Mutations in a minibinder against a Treponema HMA2 domain-containing protein

The target was an HMA2 domain-containing protein from Treponema sp., possibly a single domain of the full protein. Its binding site spanned helices, strands and neighbouring loops, and the binder was a 66-residue helical miniprotein.

Target sequence: MNISSFFPGRIRIRDEVLKDAEISGALRAAIESHEAIKNIDHNLRTGSVLIEYYVSKLPVEKLLTFQKELMELQQLCEHYNGKDKSAILKKIGELKEKLAL

Starting binder sequence: MSIEDLLEEIKKLLSYLRKRRFIKAFLAIVVDAIQANTTDTERIEKILEIIIEILKEELEEEKEEQ

Computed backbone of the complex, before any changes:
Amino acid sequence: MNISSFFPGRIRIRDEVLKDAEISGALRAAIESHEAIKNIDHNLRTGSVLIEYYVSKLPVEKLLTFQKELMELQQLCEHYNGKDKSAILKKIGELKEKLAL
Amino acid sequence: MSIEDLLEEIKKLLSYLRKRRFIKAFLAIVVDAIQANTTDTERIEKILEIIIEILKEELEEEKEEQ
Repeated sequence: MNISSFFPGRIRIRDEVLKDAEISGALRAAIESHEAIKNIDHNLRTGSVLIEYYVSKLPVEKLLTFQKELMELQQLCEHYNGKDKSAILKKIGELKEKLAL
Repeated sequence: MSIEDLLEEIKKLLSYLRKRRFIKAFLAIVVDAIQANTTDTERIEKILEIIIEILKEELEEEKEEQ
């Protein structure tokens, strides 16, 4: 049995930074072309993204290398004040390039 | 601890974590990927134990930021 947040192939993220169209667009652009991604559905009003994916196509070994980068992104987003988003966009671009390798 | 026990612990820890939204989603996706693409039970158990330690540390840090 999967835990409830572990319904395979589906995850929802809600965060204030996702109300920003540029940040949400960068996140979509970073992951949408990956073969594991099935669907991405944004709601800018609520700051929500629903990501559906093919679990069997997830790049396990590559994902295991992303912990530090995701923690850095997390900290940048937690200090987001609605104005200075350049560091967030840069980090998302770096994640996009790493995922493409 | 069995893989089922480890997954139950991860589910519990994820449910307590309120603000670490991107890390929370990332770790949930990693668990999905490991279960679907790895057949080595010893490796699965080791990685799940590491994820539990990460979640415990993140939860402790979140509580300190009140």

The binder's second helix lay along a largely nonpolar surface running from target I13, V17 and L18 past L70 and F66 to Y53, V55 and L58, with its first and third helices on either side. All structures and binding changes were computed, and none was confirmed by measurement. Each candidate carried mutations in the binder and was compared with the reference, the best design up to that point.

The first candidate was E8→K + F22→Y. Binder E8 had no persistent target contact, while F22 sat among target I13, D15, V17, L18, Q74 and C77. The pair probably left the binder binding much less tightly. Y22 hydrogen-bonded to target D15 but lost V17 and L18, and K8 made no steady contact. A hydroxyl may suit this nonpolar pocket poorly, although neither mutation was tested alone.

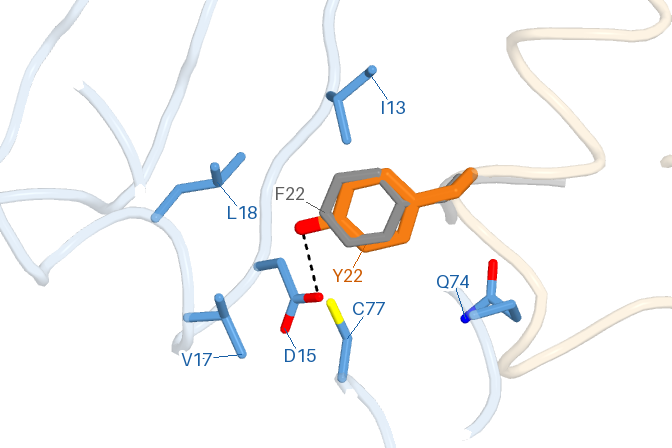
F22→Y beside target I13, D15, V17, L18, Q74 and C77, with the old side chain gray, the new one orange and target residues blue. The close-ups each come from a single predicted structure, whose polar contacts are dashed; the discussion ignores those that don't recur across predictions.

D32→E lengthened an acidic side chain in the second helix that hydrogen-bonded to target Y53. It made for a better predicted binder and became the reference. E32 kept that bond, lay against Y53 and added a hydrogen bond to the backbone of target G9. The extra methylene apparently let the carboxylate reach this loop.

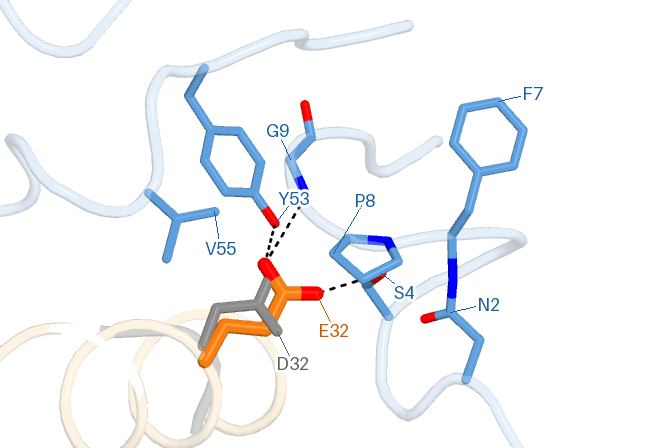
D32→E with target P8, G9, Y53 and V55.

N37→M replaced an asparagine that hydrogen-bonded to the backbone of target V55 and touched S56 and V60. Predicted binding went down sharply. M37 retained only the V60 contact, and smaller contacts were traded elsewhere. Methionine cannot reproduce the amide's hydrogen bonding, which plausibly anchored this end of the helix.

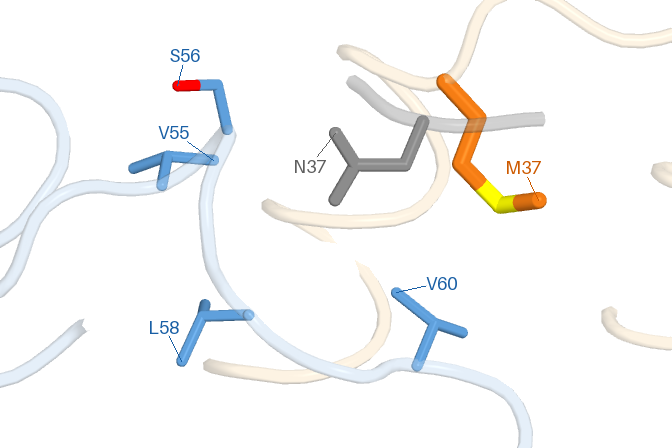
N37→M with target V55, S56, L58 and V60.

E32→K reversed the charge of the residue bonded to target G9 and Y53. The binder was expected to hold the target far less tightly. K32 lost both bonds and rested against target F6, while binder F26 lost target Q67. Lysine cannot accept hydrogen bonds as aspartate and glutamate do, which may explain the difference.

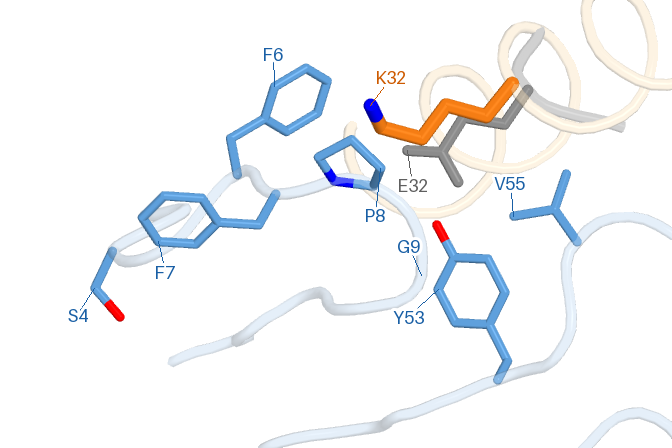
E32→K with target F6, G9 and Y53.

A33→I enlarged a small residue facing target L58. In the prediction, this made for a much worse binder. I33 touched target Y53 as well as L58, but the binder shifted and its R20 lost target Q74 and the salt bridge to E78. The branched side chain probably did not fit where the helix approached the target closely.

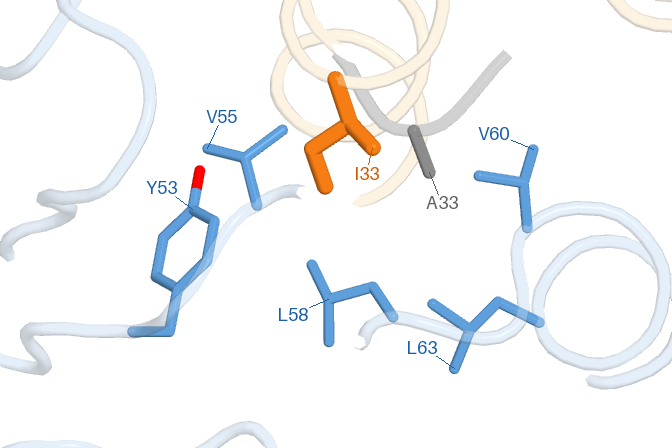
A33→I with target Y53, V55, L58, V60 and L63.

V30→K altered a valine that only grazed target L63 and L64. Computed binding stayed about the same, and the reference was kept. K30 lay along both leucines and hydrogen-bonded to target Q67. The cost of confining a flexible, charged side chain may have offset those contacts.

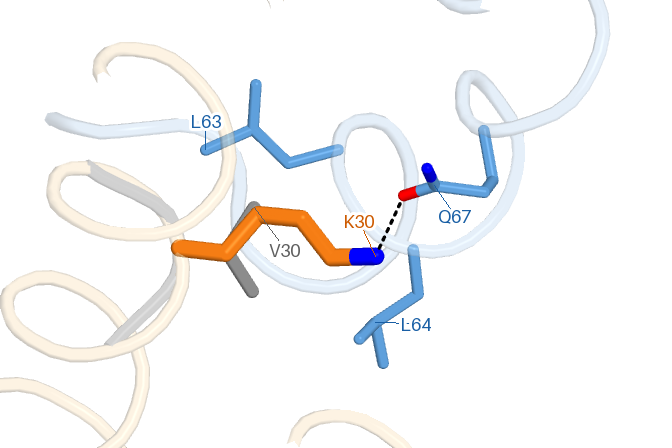
V30→K with target L63, L64 and Q67.

V30→A shortened the same lightly engaged valine. This probably left the binder binding less tightly. A30 made marginal contact with target V60 and L64; elsewhere, binder F22 lost target L18 and F26 lost Q67, although other contacts formed. Since valine and lysine performed alike, some side-chain bulk here may help seat the helix.

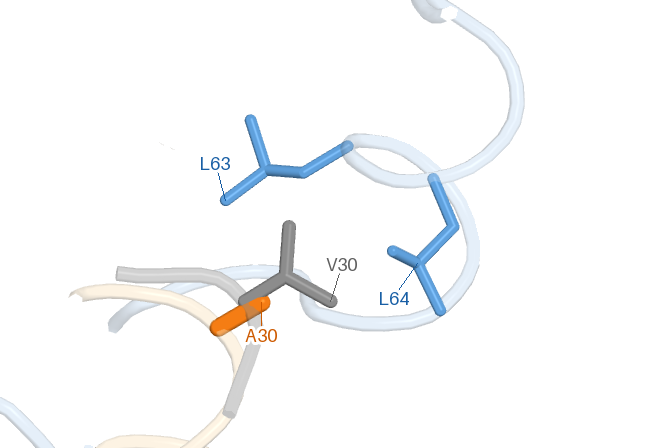
V30→A with target L63 and L64.

I29→M + A33→Y changed neighbouring turns of the second helix, where I29 touched target I11, Y53 and L58, and A33 also touched L58. The pair made for a far worse predicted binder. The complex could not be modelled reliably, so new contacts were unknown. Crowding at position 33 would agree with the A33→I result, but I29→M may also have contributed.

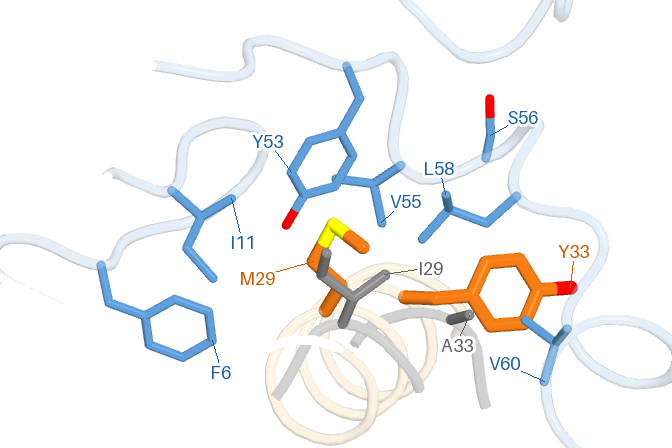
I29→M + A33→Y with target I11, Y53, V55 and L58.

R20→Y + R21→S removed adjacent arginines at the entry to the second helix. Binder R20 touched target Q74 and formed a salt bridge with E78, while R21 hydrogen-bonded to the backbone of target R14 and, through its own backbone, to Q74. Predicted binding fell steeply, and the binder's placement was uncertain. Loss of the salt bridge was a possible cause, but the mutations could not be separated.

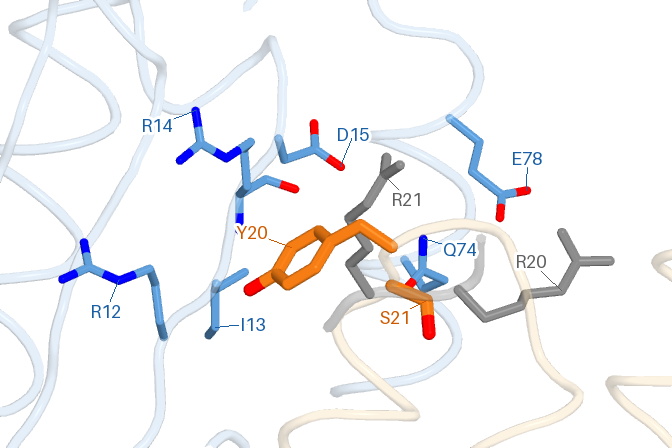
R20→Y + R21→S laid onto the earlier design's pose, with target R14, D15, Q74 and E78.

I10→P put proline in the first helix, at a residue that only brushed target I3. The binder probably bound much less tightly, and no dependable arrangement of the complex emerged. So slight a contact hardly explained the loss. Proline in mid-helix removes a backbone hydrogen bond and more likely disturbed the binder's fold.

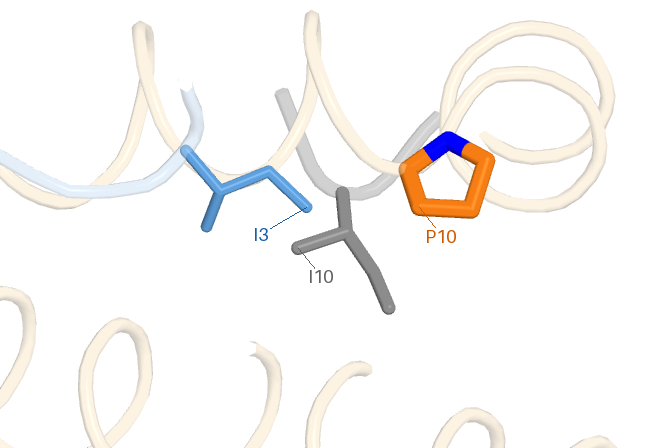
I10→P laid onto the earlier design's pose, with target I3.

R20→Y + I23→D changed the arginine paired with target E78 and an isoleucine lying against target L70 and M71. The result was a much worse binder in the model. Y20 moved to target R12, I13 and R14, and D23 touched M71 and Q74 but lost L70 and the backbone hydrogen bond to Q74. Binder R18 took over the salt bridge to E78. The rearranged loop and the charge beside a nonpolar patch could each have been costly.

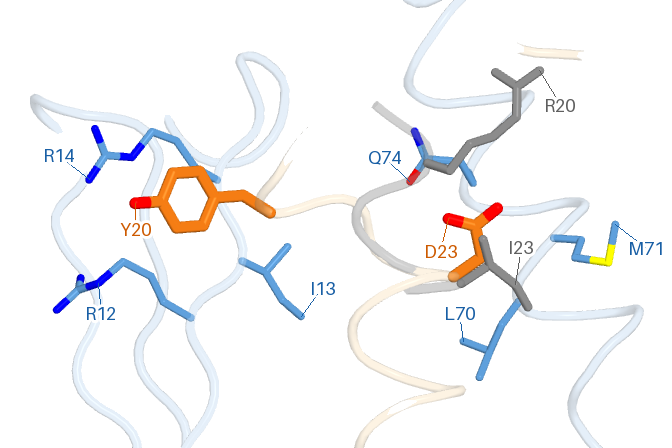
R20→Y + I23→D, with the old binder laid onto the new pose, beside target R12, I13, R14, L70, M71 and Q74.

R21→P replaced the first residue of the second helix, which hydrogen-bonded to target Q74 and the R14 backbone. Predicted binding went up, and this candidate became the reference. P21 gave up both bonds and rested against target D15, so the contacts alone did not explain the gain. Proline often suits the start of a helix and may have stiffened the backbone leading into binder F22 and I23.

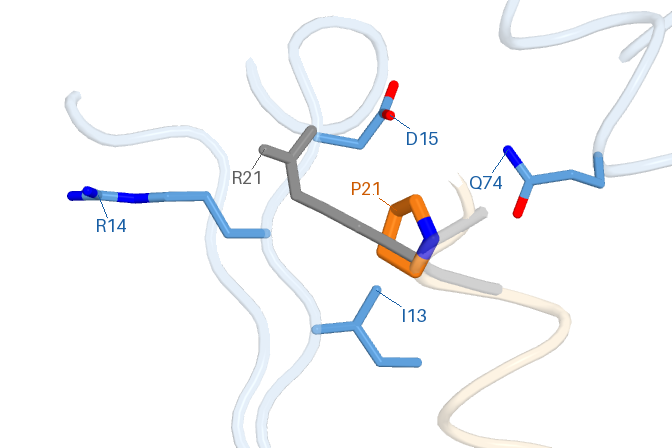
R21→P with target I13, R14, D15 and Q74.

A36→V enlarged an alanine beside target V55. The binder probably bound about as tightly as before, and the mutation was not retained. V36 added a contact with target S56, and binder I29 touched target I11. This position seemed to have spare room, with little to gain from filling it.

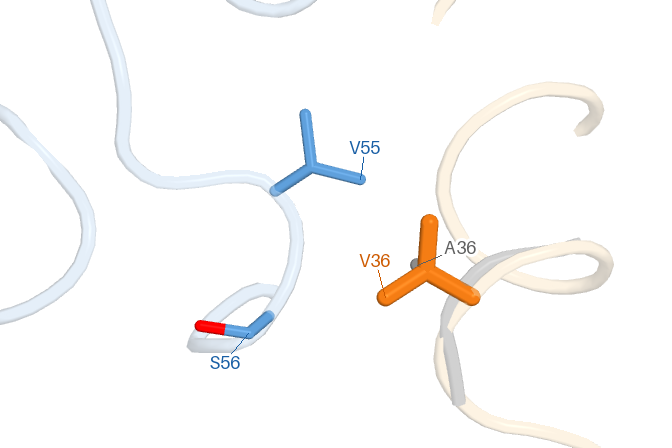
A36→V with target V55 and S56.

E8→Q neutralized a first-helix residue that had no steady contact with the target. It made for an essentially unchanged binder by prediction. Q8 likewise stayed clear of the target, suggesting that the negative charge here mattered little.

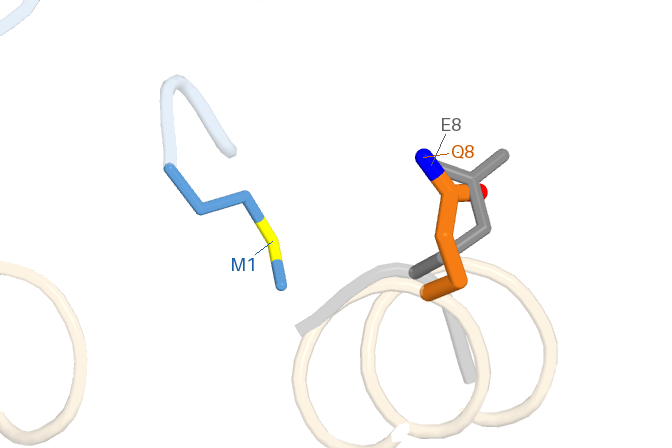
E8→Q with target M1.

R20→E + A25→K reversed the charge paired with target E78 and enlarged an alanine that faced target I13. Computed binding dropped sharply. The binder shifted, with E20 hydrogen-bonded to target Q74 but close to the like-charged E78, and K25 against target I3 and F6. Binder F22 lost target I13, and P21 lost D15. Repulsion at position 20, crowding at position 25 or both could have displaced the helix.

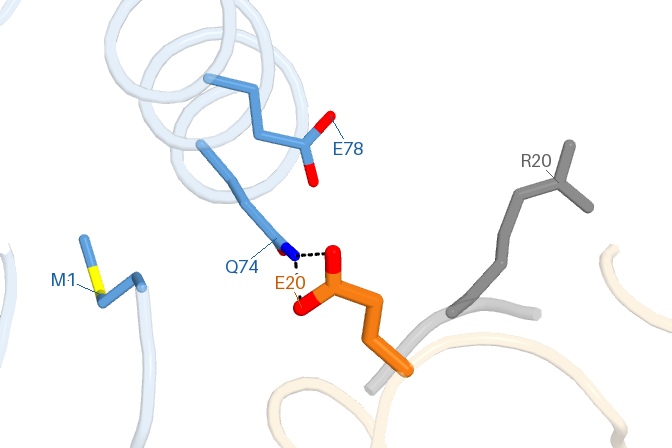
R20→E from R20→E + A25→K, with the old binder laid onto the new pose, beside target M1, Q74 and E78.

F26→Y + I47→V changed a ring lying among target L63, F66, Q67 and L70, and a third-helix residue touching target L64. The pair probably left the binder binding more tightly, and it became the reference. Y26 kept the ring's contacts and added hydrogen bonds to the backbone of target L63 and Q67, while V47 only skimmed L64. A hydroxyl finding partners without displacing the ring was a plausible explanation, but neither mutation was isolated.

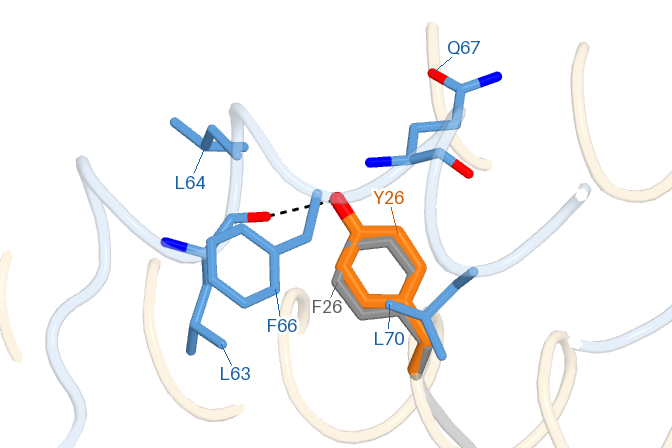
F26→Y from F26→Y + I47→V, with target L63, L64, F66, Q67 and L70.

A36→E placed a charge at the alanine next to target V55. The predicted binder was neither better nor worse to any clear degree. E36 touched target V55 and S56, as valine had. Tolerance of both side chains suggested a partly exposed position at the rim of the interface.

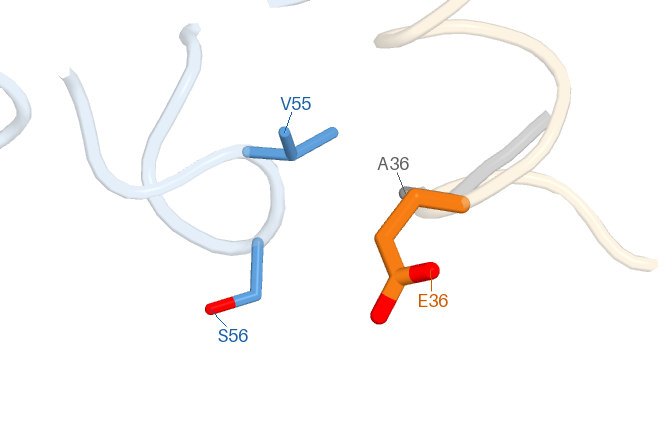
A36→E with target V55 and S56.

E8→Q + I51→V altered residues in the first and third helices, neither in lasting contact with the target. Predicted binding held level, and the reference stood. Neither replacement gained a contact, consistent with conservative changes away from the interface having little effect.

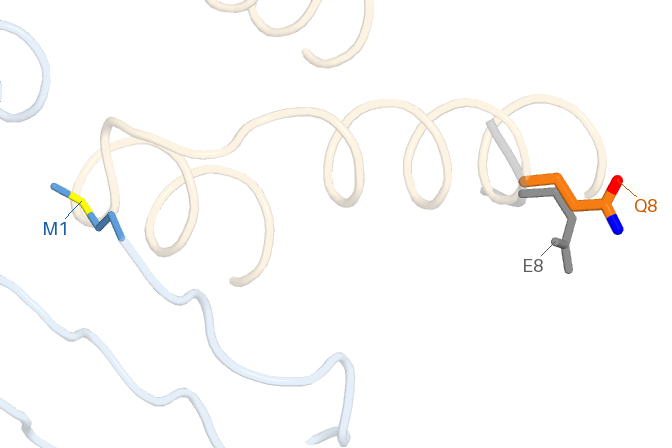
E8→Q from E8→Q + I51→V, with target M1.

E4→N shortened and neutralized a first-helix residue that touched target M1. The binder probably bound about as tightly, and the mutation was not carried forward. N4 lost that contact, and binder L14 and V31 lost target I3. These contacts with the target's N-terminus therefore appeared to contribute little.

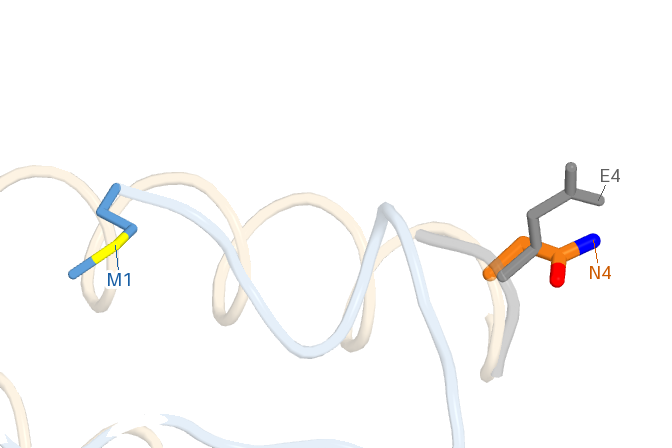
E4→N with target M1.

The best design overall carried R21→P + F26→Y + D32→E + I47→V. It was predicted to bind far better than the starting design, and its interface was modelled with confidence.

Final binder sequence: MSIEDLLEEIKKLLSYLRKRPFIKAYLAIVVEAIQANTTDTERIEKVLEIIIEILKEELEEEKEEQ

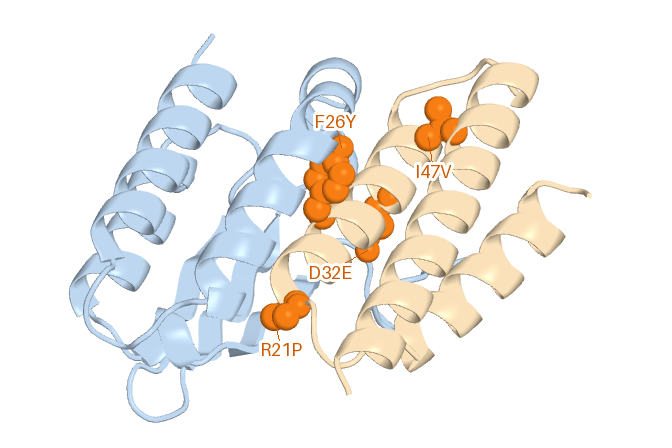
The final complex, with the target pale blue, the binder pale orange and the side chains that differ from the start as orange spheres.

The predictions favored a binder whose second helix carried the interface, with nonpolar side chains along its face and well-placed polar groups at either end. The best design had phenylalanine at binder position 22 against target I13, V17 and L18, and isoleucine at 23 against target L70 and M71, with both backbones hydrogen-bonded to target Q74. It had tyrosine at 26, bonded to the backbone of target L63 and Q67, and isoleucine at 29 against target Y53 and L58. The evidence for these side chains came from paired mutations. Single mutations supported proline at 21, more bulk than alanine at 30, glutamate at 32 to reach target G9 and Y53, a small residue at 33, and asparagine at 37 to bond with the target backbone at V55. Binder positions 4, 8, 36 and 51 tolerated the replacements tried.

The predictions argued against lysine at binder position 32, bulk at 33, methionine at 37 and proline in the middle of the first helix. They also disfavored every candidate that replaced R20, the partner of target E78, and those carrying tyrosine at 22, aspartate at 23, lysine at 25 or methionine at 29, though each of these came with a second mutation. Added contacts seemed to help only when the helix stayed seated and its neighbouring interactions survived.